Substitutions in an antibody Fv against a bacterial Trp-rich protein

The target was a bacterial Trp-rich protein of the TIGR02450 family, or possibly one domain of it. Its site combined strands with neighbouring loops and mixed charged side chains with hydrophobic ones.

Target sequence: MNYLKTKWTSVEKINGWRHYEVRNVHKKNKKLELFSVCDRNNSIMVDLNEIKDKTKWIPGWKEIV

Starting Fv: VH: QVQLQQPGAELVMPGASVKLSCKASGYTFTDHLIHWVKQRPGEGLEWIGEIFWLAGATNDNQKFKGKATLTVDKSSSTAYMQLSSLTSEDSAVYYCARNAGGDWRPGDIEYWGQGTSVTVSS VL: DIQMTQSPSSLSASLGGKVTITCKASQDVNDLLAWYQHKPGKGPRLLIHYANKLHPGIPSRFSGSGSGRDYSFSISNLEPVDIATYYCLQSLRFPTFGAGTKLELK

Predicted starting complex, target first:
């Protein structure tokens, strides 16, 4: 599965933001670099196993109520 | 189908401001970005900035800081760009555009308005 | 800011021929590069995304390649409808367009 530019929502805020987009895939390290939609200077590294954890990440840019 | 409706032309005075509209239709607007792009006559395309519908937050090209201000009105499904302190350098066609994709899957900018031709008269 | 150097600025080619346009980024853009066709009086048309993925509905005579900082776009079997200006766009952080390539027929 190609994760590049896929849209994600973090269940818990990370650095104050919830909405992220994958802008880099580090295949050897099995990590994704996600950039905040609301602040493109803010990025985080997320393990491939973590992005698959539905208790932490929701596919798409969604509202959390 | 996704459509972005822009007025065709605006004639404005130097020193004034203008607020350009981009009315979106074709559904599911809050999970997308709206981009704004400038093209002066005979020149290339230039990215101005983007706005995230859901949060109302923007990312802006530094070149246009203080010149362009992006907003959205979710109730009317309309994005706006205000251009301030107009000069002849602001005479251009301004496009709004939306990325493709409808869910978690991404897309590059695919859907474009017809553009608004802004003419700053003397 | 990521600078995109697009070459050539213009080119002239024969029907049925092949042309190649390049874009070089000032830093690695992780294949987050798209190619657009722009004709007067219309909004740009997306041709290639993710450096080498043909957008649905685009003829296979359009192609893209490259990685890192160096990207290429080609049109084979040129047709009259291909007369346009072509742009690359990187979208790693803050999107930037190449300066454009105007394609003319001989």
């Amino acid at each position: 599965m190609n994760y590049l530019k896929t849209k994600w929502t973090s269940v818990e805020k990370i650095n104050g933001w919830r909405h992220y987009e994958v802008r880099n895939v580090h295949k050897k390290n099995k990590k994704l670099e996600l950039f905040s939609v609301c602040d493109r200077n803010n990025s985080i590294m997320v393990d491939l196993n973590e992005i698959k954890d539905k208790t932490k990440w929701i596919p798409g840019w969604k509202e959390i109520v | 189908q996704v459509q972005l409706q822009q007025p065709g032309a605006e004639l404005v005075m130097p020193g004034a401001s203008v607020k350009l509209s981009c009315k979106a239709s074709g559904y599911t607007f809050t999970d997308h970005l709206i981009h704004w792009v400038k093209q002066r006559p005979g020149e290339g395309l230039e990215w101005i900035g983007e706005i995230f519908w859901l949060a109302g937050a923007t990312n802006d090209n530094q070149k246009f800081k203080g010149k362009a201000t992006l907003t959205v009105d979710k109730s009317s499904s309309t994005a706006y760009m205000q251009l301030s302190s107009l000069t002849s350098e602001d005479s251009a066609v301004y496009y709004c555009a939306r990325n493709a994709g409808g869910d978690w899957r991404p897309g590059d900018i695919e859907y474009w308005g017809q553009g608004t031709s802004v003419t700053v008269s003397s | 800011d990521i600078q995109m150097t697009q070459s050539p600025s213009s080119l002239s080619a024969s029907l049925g021929g092949k042309v190649t346009i390049t874009c070089k980024a000032s830093q690695d853009v992780n294949d987050l590069l798209a190619w657009y066709q722009h004709k007067p009086g219309k909004g740009p048309r997306l041709l290639i995304h993710y450096a080498n993925k043909l957008h649905p509905g685009i003829p296979s005579r359009f192609s893209g390649s490259g990685s890192g900082r160096d990207y290429s776009f080609s049109i084979s079997n040129l047709e009259p409808v291909d007369i346009a200006t072509y742009y690359c766009l990187q979208s790693l952080r803050f999107p930037t367009f190449g300066a454009g390539t105007k394609l003319e027929l001989k």

Numbering runs sequentially along each chain and follows no antibody scheme. All structures here were computed, and every statement about binding comes from a predicted assessment of the interface, not a measurement.

In the starting complex, heavy-chain CDR-H2 lay against the target's His19, Val37, Cys38 and Trp61 and reached its Arg40. CDR-H3 ran beside target residues Lys5 to Lys7, while the light chain met Lys5, Arg23, Asn24 and the loop carrying Arg40. Each trial was made on the current lead, initially this Fv.

The first trial was heavy-chain A55L, in CDR-H2, where the alanine only grazed the target's Cys38. Following A55L, the Fv was predicted to bind more strongly, and it became the current lead. The leucine rested against both His19 and Cys38, so the longer hydrophobic side chain probably covered surface that a methyl group could not reach.

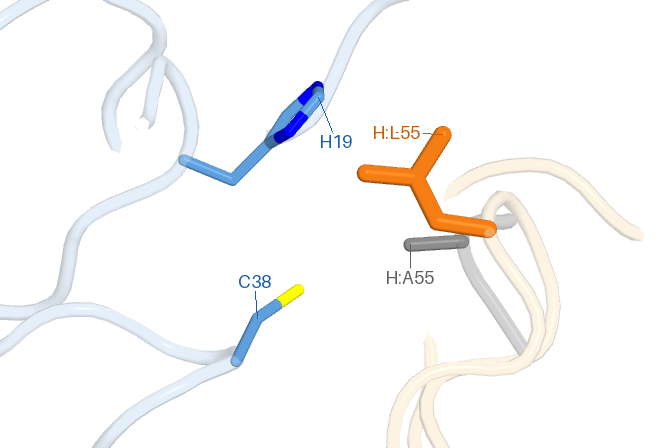
Heavy-chain A55L beside His19 and Cys38, with the old side chain in gray, the new one in orange and target residues in blue. Dashes in these pictures mark polar contacts in a single prediction; only those that persist from model to model count as bonds in the text.

Trial 2 combined heavy-chain E50K + light-chain S91R. Glu50, in CDR-H2, formed a salt bridge with the target's Arg40, and Ser91, in CDR-L3, hydrogen-bonded to its Lys5 and Arg23. Against the target, this form was predicted to perform far worse than the current lead. The model could not place it reliably, leaving no new contacts to read. Both substitutions put positive charge where basic target residues had been, which made repulsion a plausible cause.

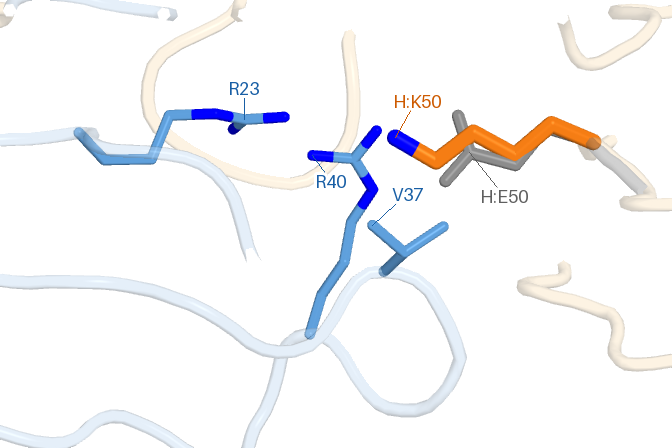
Heavy-chain E50K, laid onto the earlier design's pose, with the target's Arg23, Val37 and Arg40.

Trial 3 was light-chain L32D + R93G. Leu32, in CDR-L1, lay against the target's Leu4, Lys5 and Arg23, while Arg93, in CDR-L3, touched Phe35 and hydrogen-bonded to Arg40 and Asn41. The variant, set against the current lead, was a weaker predicted binder. Asp32 gained a salt bridge to Lys5 but gave up Leu4 and Arg23, and Gly93 kept only a backbone hydrogen bond to Arg40. Heavy-chain Trp104 also lost its backbone bond to Lys7. The new charge pair apparently did not cover these losses.

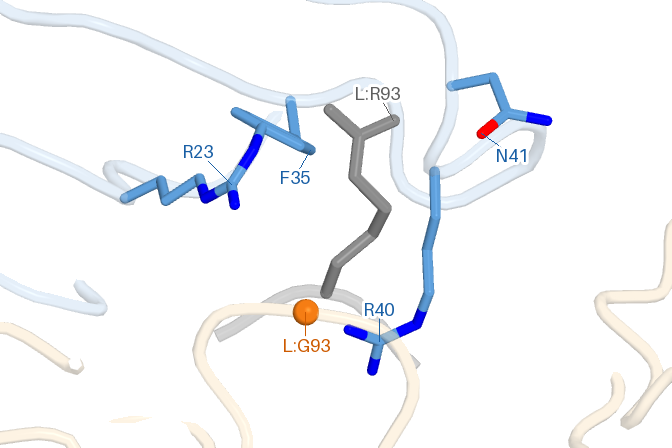
Light-chain R93G with the target's Arg23, Phe35, Arg40 and Asn41.

Trial 4 made heavy-chain F52I + D108E. Phe52, in CDR-H2, spanned the target's His19, Val37, Cys38 and Trp61, and Asp108, in CDR-H3, paired with Lys5. The model suggested that the pair hindered recognition. Ile52 reached only Val37 and Trp61, Glu108 found no stable partner, and the pose shifted, breaking the salt bridge from heavy-chain Glu50 to Arg40. Either the reduced hydrophobic cover or the lengthened acid could have been responsible.

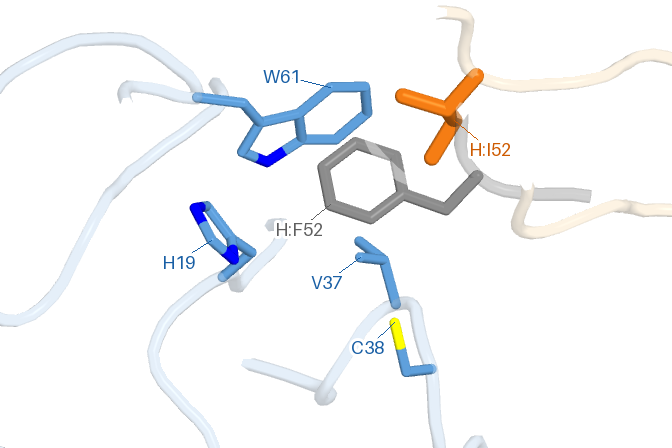
Heavy-chain F52I with the target's His19, Val37, Cys38 and Trp61.

Trial 5 revisited two positions with heavy-chain F52L + light-chain R93Q, replacing the ring on the hydrophobic patch and the arginine beside the target's Phe35, Arg40 and Asn41. Once these were made, the Fv was expected to grip far more loosely than the current lead. Leu52 kept all the phenylalanine's neighbours, Gln93 retained only the backbone bond to Arg40, and heavy-chain Leu55 left Cys38. These modest changes did not explain so large a drop.

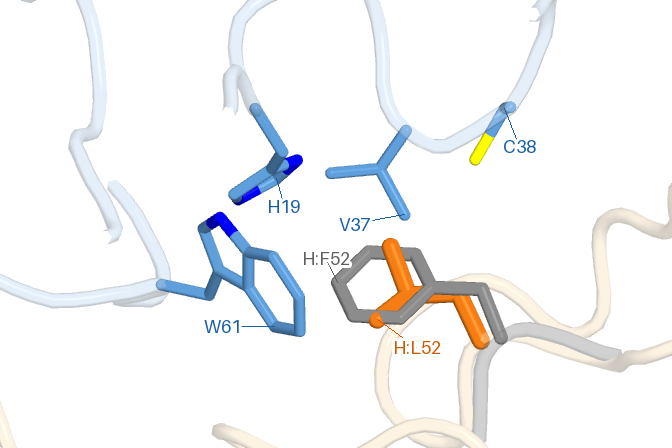
Heavy-chain F52L with the target's His19, Val37, Cys38 and Trp61.

Trial 6 was heavy-chain G107D + light-chain N30R. Gly107, in CDR-H3, just brushed the target's Lys5, whereas Asn30, in CDR-L1, hydrogen-bonded to Asn24 and the backbone of Arg23. The predicted outcome was a greatly destabilized complex. Arg30 traded those bonds for a salt bridge to Glu33 and contact with Asn24, while Asp107 only skimmed Lys5 and Lys7. Heavy-chain Trp104 lost its hold on Thr6 and Lys7, hinting that CDR-H3 had been disturbed as well.

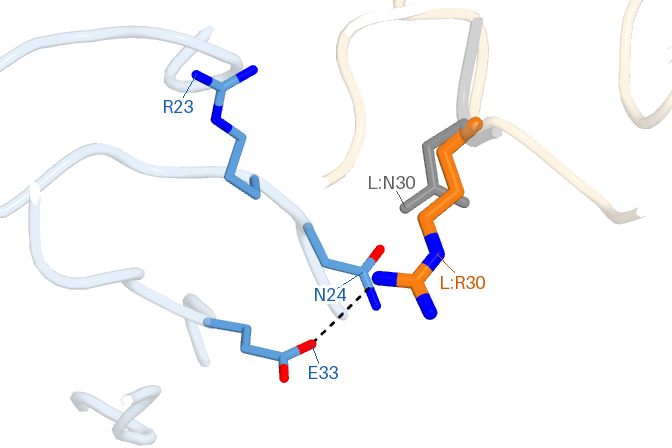
Light-chain N30R with the target's Arg23, Asn24 and Glu33.

Trial 7 tested heavy-chain L33W, in CDR-H1, where the leucine sat against the target's Val37 and Trp61. Following L33W, predicted binding was much weaker. The tryptophan kept both neighbours and added Glu21, but heavy-chain Glu50 no longer lay as closely against Arg40. The indole may have been too bulky here, crowding an acidic group and unsettling its surroundings.

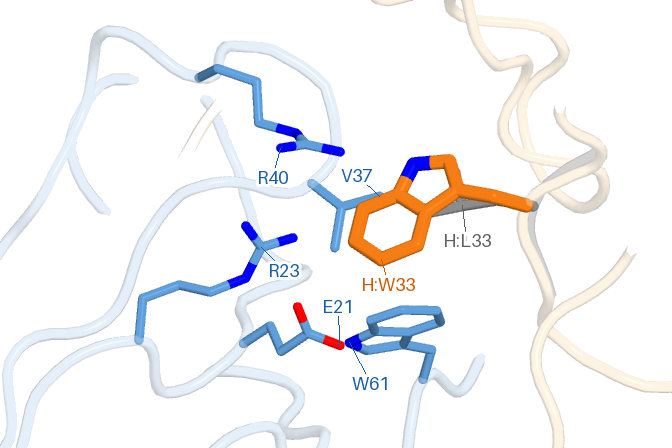
Heavy-chain L33W with the target's Glu21, Arg23, Val37, Arg40 and Trp61.

Trial 8 joined heavy-chain D103R + light-chain F94Y. Asp103, in CDR-H3, made a salt bridge with the target's Lys62, and Phe94, in CDR-L3, leaned on Arg40 and Asn41. In the prediction, this form performed far worse than the current lead. Arg103 placed like charge beside Lys62, Tyr94 lost Asn41, and the backbone bond from heavy-chain Trp104 to Lys7 disappeared. The charge reversal was an obvious suspect, though the added hydroxyl could not be cleared.

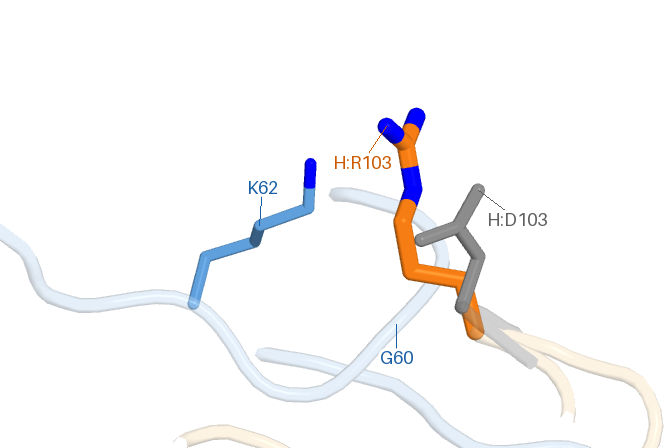
Heavy-chain D103R with the target's Gly60 and Lys62.

Trial 9 made light-chain N30S alone, removing the amide that bonded to the target's Asn24 and Arg23 backbone. Set against the current lead, the variant was a weaker binder in the model. Serine made only glancing contact with Leu4, Arg23 and Asn24. With the shorter serine and the longer arginine both missing those hydrogen bonds, asparagine seemed to have the reach and geometry this spot required.

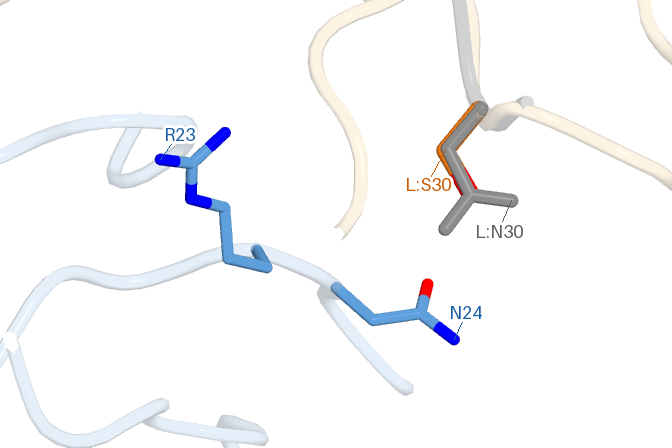
Light-chain N30S with the target's Arg23 and Asn24.

Trial 10 was heavy-chain E50P + light-chain F94G, replacing the acid that paired with the target's Arg40 and the ring that lay against Arg40 and Asn41. The model suggested that this severely hindered recognition, and it gave no trustworthy pose. Arg40 had presumably lost both its counter-charge and its aromatic support, though proline or glycine might also have distorted the Fv's backbone.

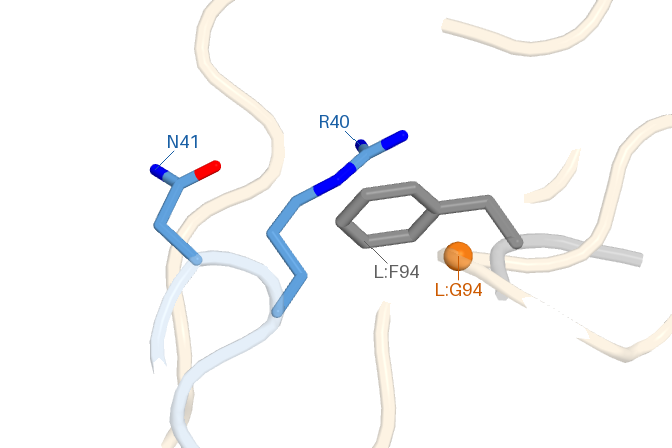
Light-chain F94G with the target's Arg40 and Asn41.

Trial 11 paired heavy-chain L54Y + light-chain F94A. Leu54, in CDR-H2, touched the target's His19 and Glu63, and Phe94 again supported Arg40 and Asn41. With both made, the expected grip was far looser than the current lead's. Tyr54 kept only His19, and Ala94 scarcely reached Arg40. New heavy-chain contacts to Lys7, Lys62 and Glu63 did not appear to compensate. Tyrosine, glycine and alanine at light-chain 94 had all accompanied large predicted losses, although never as lone substitutions.

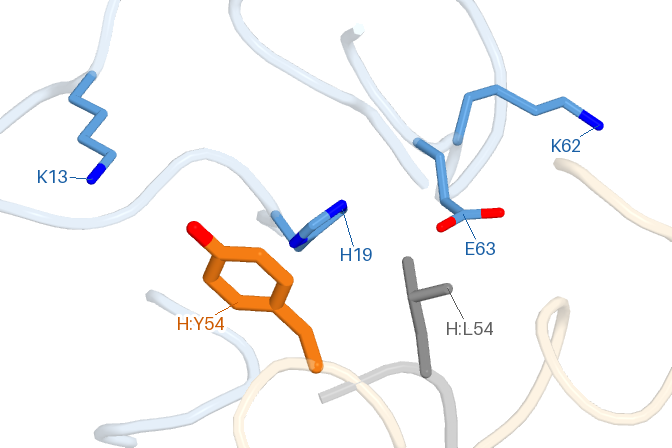
Heavy-chain L54Y with the target's Lys13, His19, Lys62 and Glu63.

Trial 12 was heavy-chain L54K + W104M. Leu54 lay by the target's His19 and Glu63, while Trp104, in CDR-H3, touched Met1, Thr6 and Pro59 and bonded backbone to backbone with Lys7. The computed outcome was a less stable complex. Lys54 left both partners for Lys62. Met104 touched Met1, Trp8 and Pro59, and heavy-chain Gly102 now bonded to Lys7 in its place. Poorer hydrophobic fit at either position could have accounted for the loss.

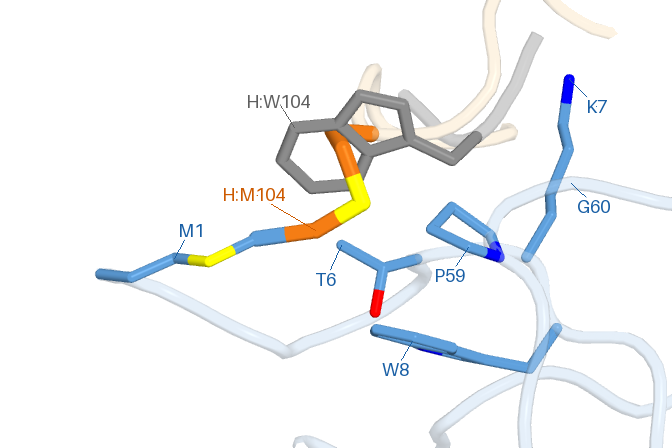
Heavy-chain W104M with the target's Met1, Thr6, Lys7, Trp8, Pro59 and Gly60.

Trial 13 made light-chain S91D + L92Y, in CDR-L3. Ser91 hydrogen-bonded to the target's Lys5, and both residues bonded to Arg23 through their backbones. Following the pair, predicted binding was stronger, and this design became the current lead. Asp91 formed salt bridges with Lys5 and Arg40, despite lying near the acidic Glu21. Tyr92 kept the backbone bond and laid its ring against Arg23, although heavy-chain Leu55 slipped off Cys38. An acid and an aromatic ring plausibly suited this basic cluster, but their contributions were not separated.

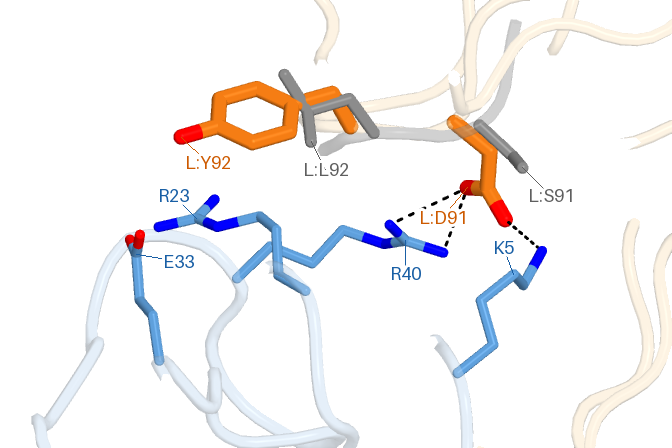
Light-chain S91D + L92Y with the target's Lys5, Arg23, Glu33 and Arg40.

Trial 14 tested heavy-chain N59G, in CDR-H2. The asparagine hydrogen-bonded to the backbone of the target's Val37 and Arg40 and also lay against Arg40. This form was predicted to perform far worse than the current lead. Glycine made no lasting contact, light-chain Phe94 lost Asn41, and light-chain Pro95 lost Arg40. New light-chain hydrogen bonds to Asn24 and Arg40 did not make up for it, suggesting that the amide anchored this target loop.

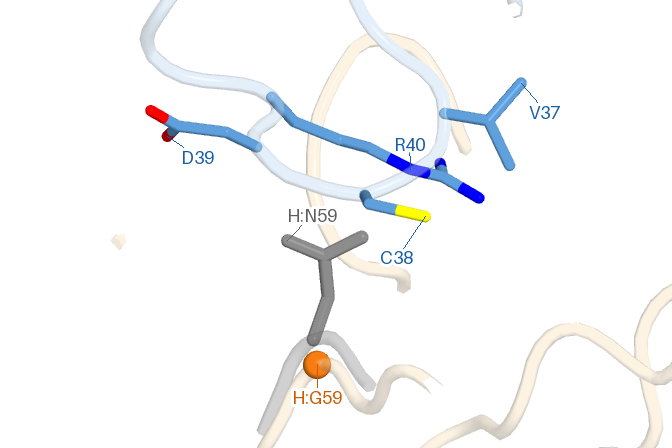
Heavy-chain N59G with the target's Val37, Cys38, Asp39 and Arg40.

Trial 15 combined heavy-chain P106V + light-chain R93N. Pro106, in CDR-H3, rested on the target's Lys5 and Thr6. Arg93 bonded to Arg40 through its backbone but now sat near the like-charged Arg23. The variant was a stronger predicted binder and replaced the current lead. Val106 bonded backbone to backbone with Lys5 and touched Lys7, Glu21 and Trp61. Heavy-chain Asp31 and Gly102 gained bonds to Lys7, while heavy-chain Asp103 lost its salt bridge to Lys62. Valine has the backbone NH that proline lacks, which probably helped the loop pair with the target strand. Asn93 kept the Arg40 bond without the charge, but glycine and glutamine had done so in losing pairs, so its contribution remained uncertain.

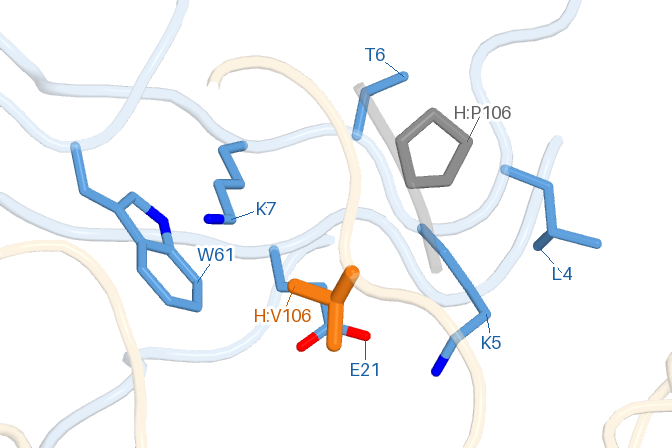
Heavy-chain P106V with the target's Leu4, Lys5, Thr6, Lys7, Glu21 and Trp61.

Trial 16 was heavy-chain F52Y + G107S. Phe52 still covered the target's His19, Val37, Cys38 and Trp61, and Gly107 lightly touched Lys5. The model suggested that the pair hindered recognition. Tyr52 kept the same neighbours, and Ser107 added hydrogen bonds to Glu21 and the Lys5 backbone. However, heavy-chain Leu54, Gly102 and Arg105 lost contacts with His19, Lys7 and Asn2, respectively. With gains and losses so mixed, the contacts offered no clear explanation.

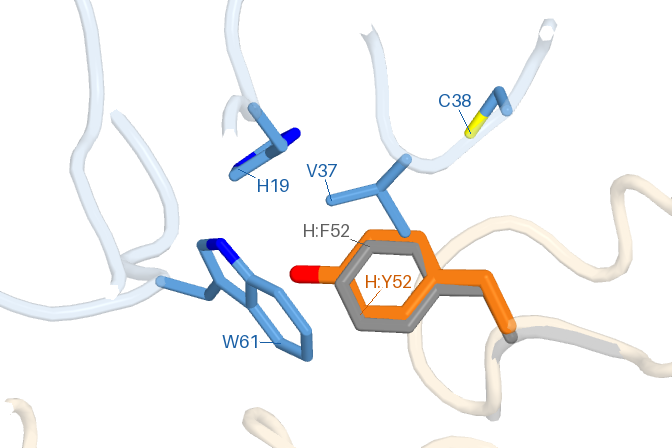
Heavy-chain F52Y with the target's His19, Val37, Cys38 and Trp61.

The best design overall came from trial 15 and carried heavy-chain A55L + P106V and light-chain S91D + L92Y + R93N. It was predicted to bind far better than the starting Fv, with a confidently modelled interface.

Final Fv: VH: QVQLQQPGAELVMPGASVKLSCKASGYTFTDHLIHWVKQRPGEGLEWIGEIFWLLGATNDNQKFKGKATLTVDKSSSTAYMQLSSLTSEDSAVYYCARNAGGDWRVGDIEYWGQGTSVTVSS VL: DIQMTQSPSSLSASLGGKVTITCKASQDVNDLLAWYQHKPGKGPRLLIHYANKLHPGIPSRFSGSGSGRDYSFSISNLEPVDIATYYCLQDYNFPTFGAGTKLELK

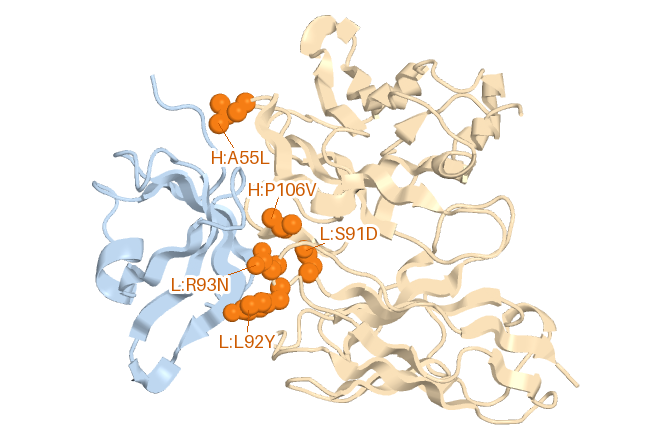
The whole final complex, with the target in pale blue, the Fv in pale orange and side chains that differ from the start as orange spheres.

Taken together, the predictions favored a binder that met the target's basic Lys5, Arg23 and Arg40 with acids at heavy-chain 50 and light-chain 91 and aromatic rings at light-chain 92 and 94. They favored asparagines at heavy-chain 59 and light-chain 30 for bonding to the target's backbone. Over His19, Val37, Cys38 and Trp61, they favored phenylalanine at heavy-chain 52, flanked by leucines at 33, 54 and 55. Along Lys5 to Lys7, they favored a CDR-H3 able to pair its backbone with the target's, with Trp104, Val106 and Gly107. Several of these preferences rested on paired substitutions and were correspondingly less certain. The changes to avoid, by these predictions, were new positive charge facing the target's lysines and arginines, extra bulk at heavy-chain 33, and trading away the asparagine hydrogen bonds, even for a new salt bridge.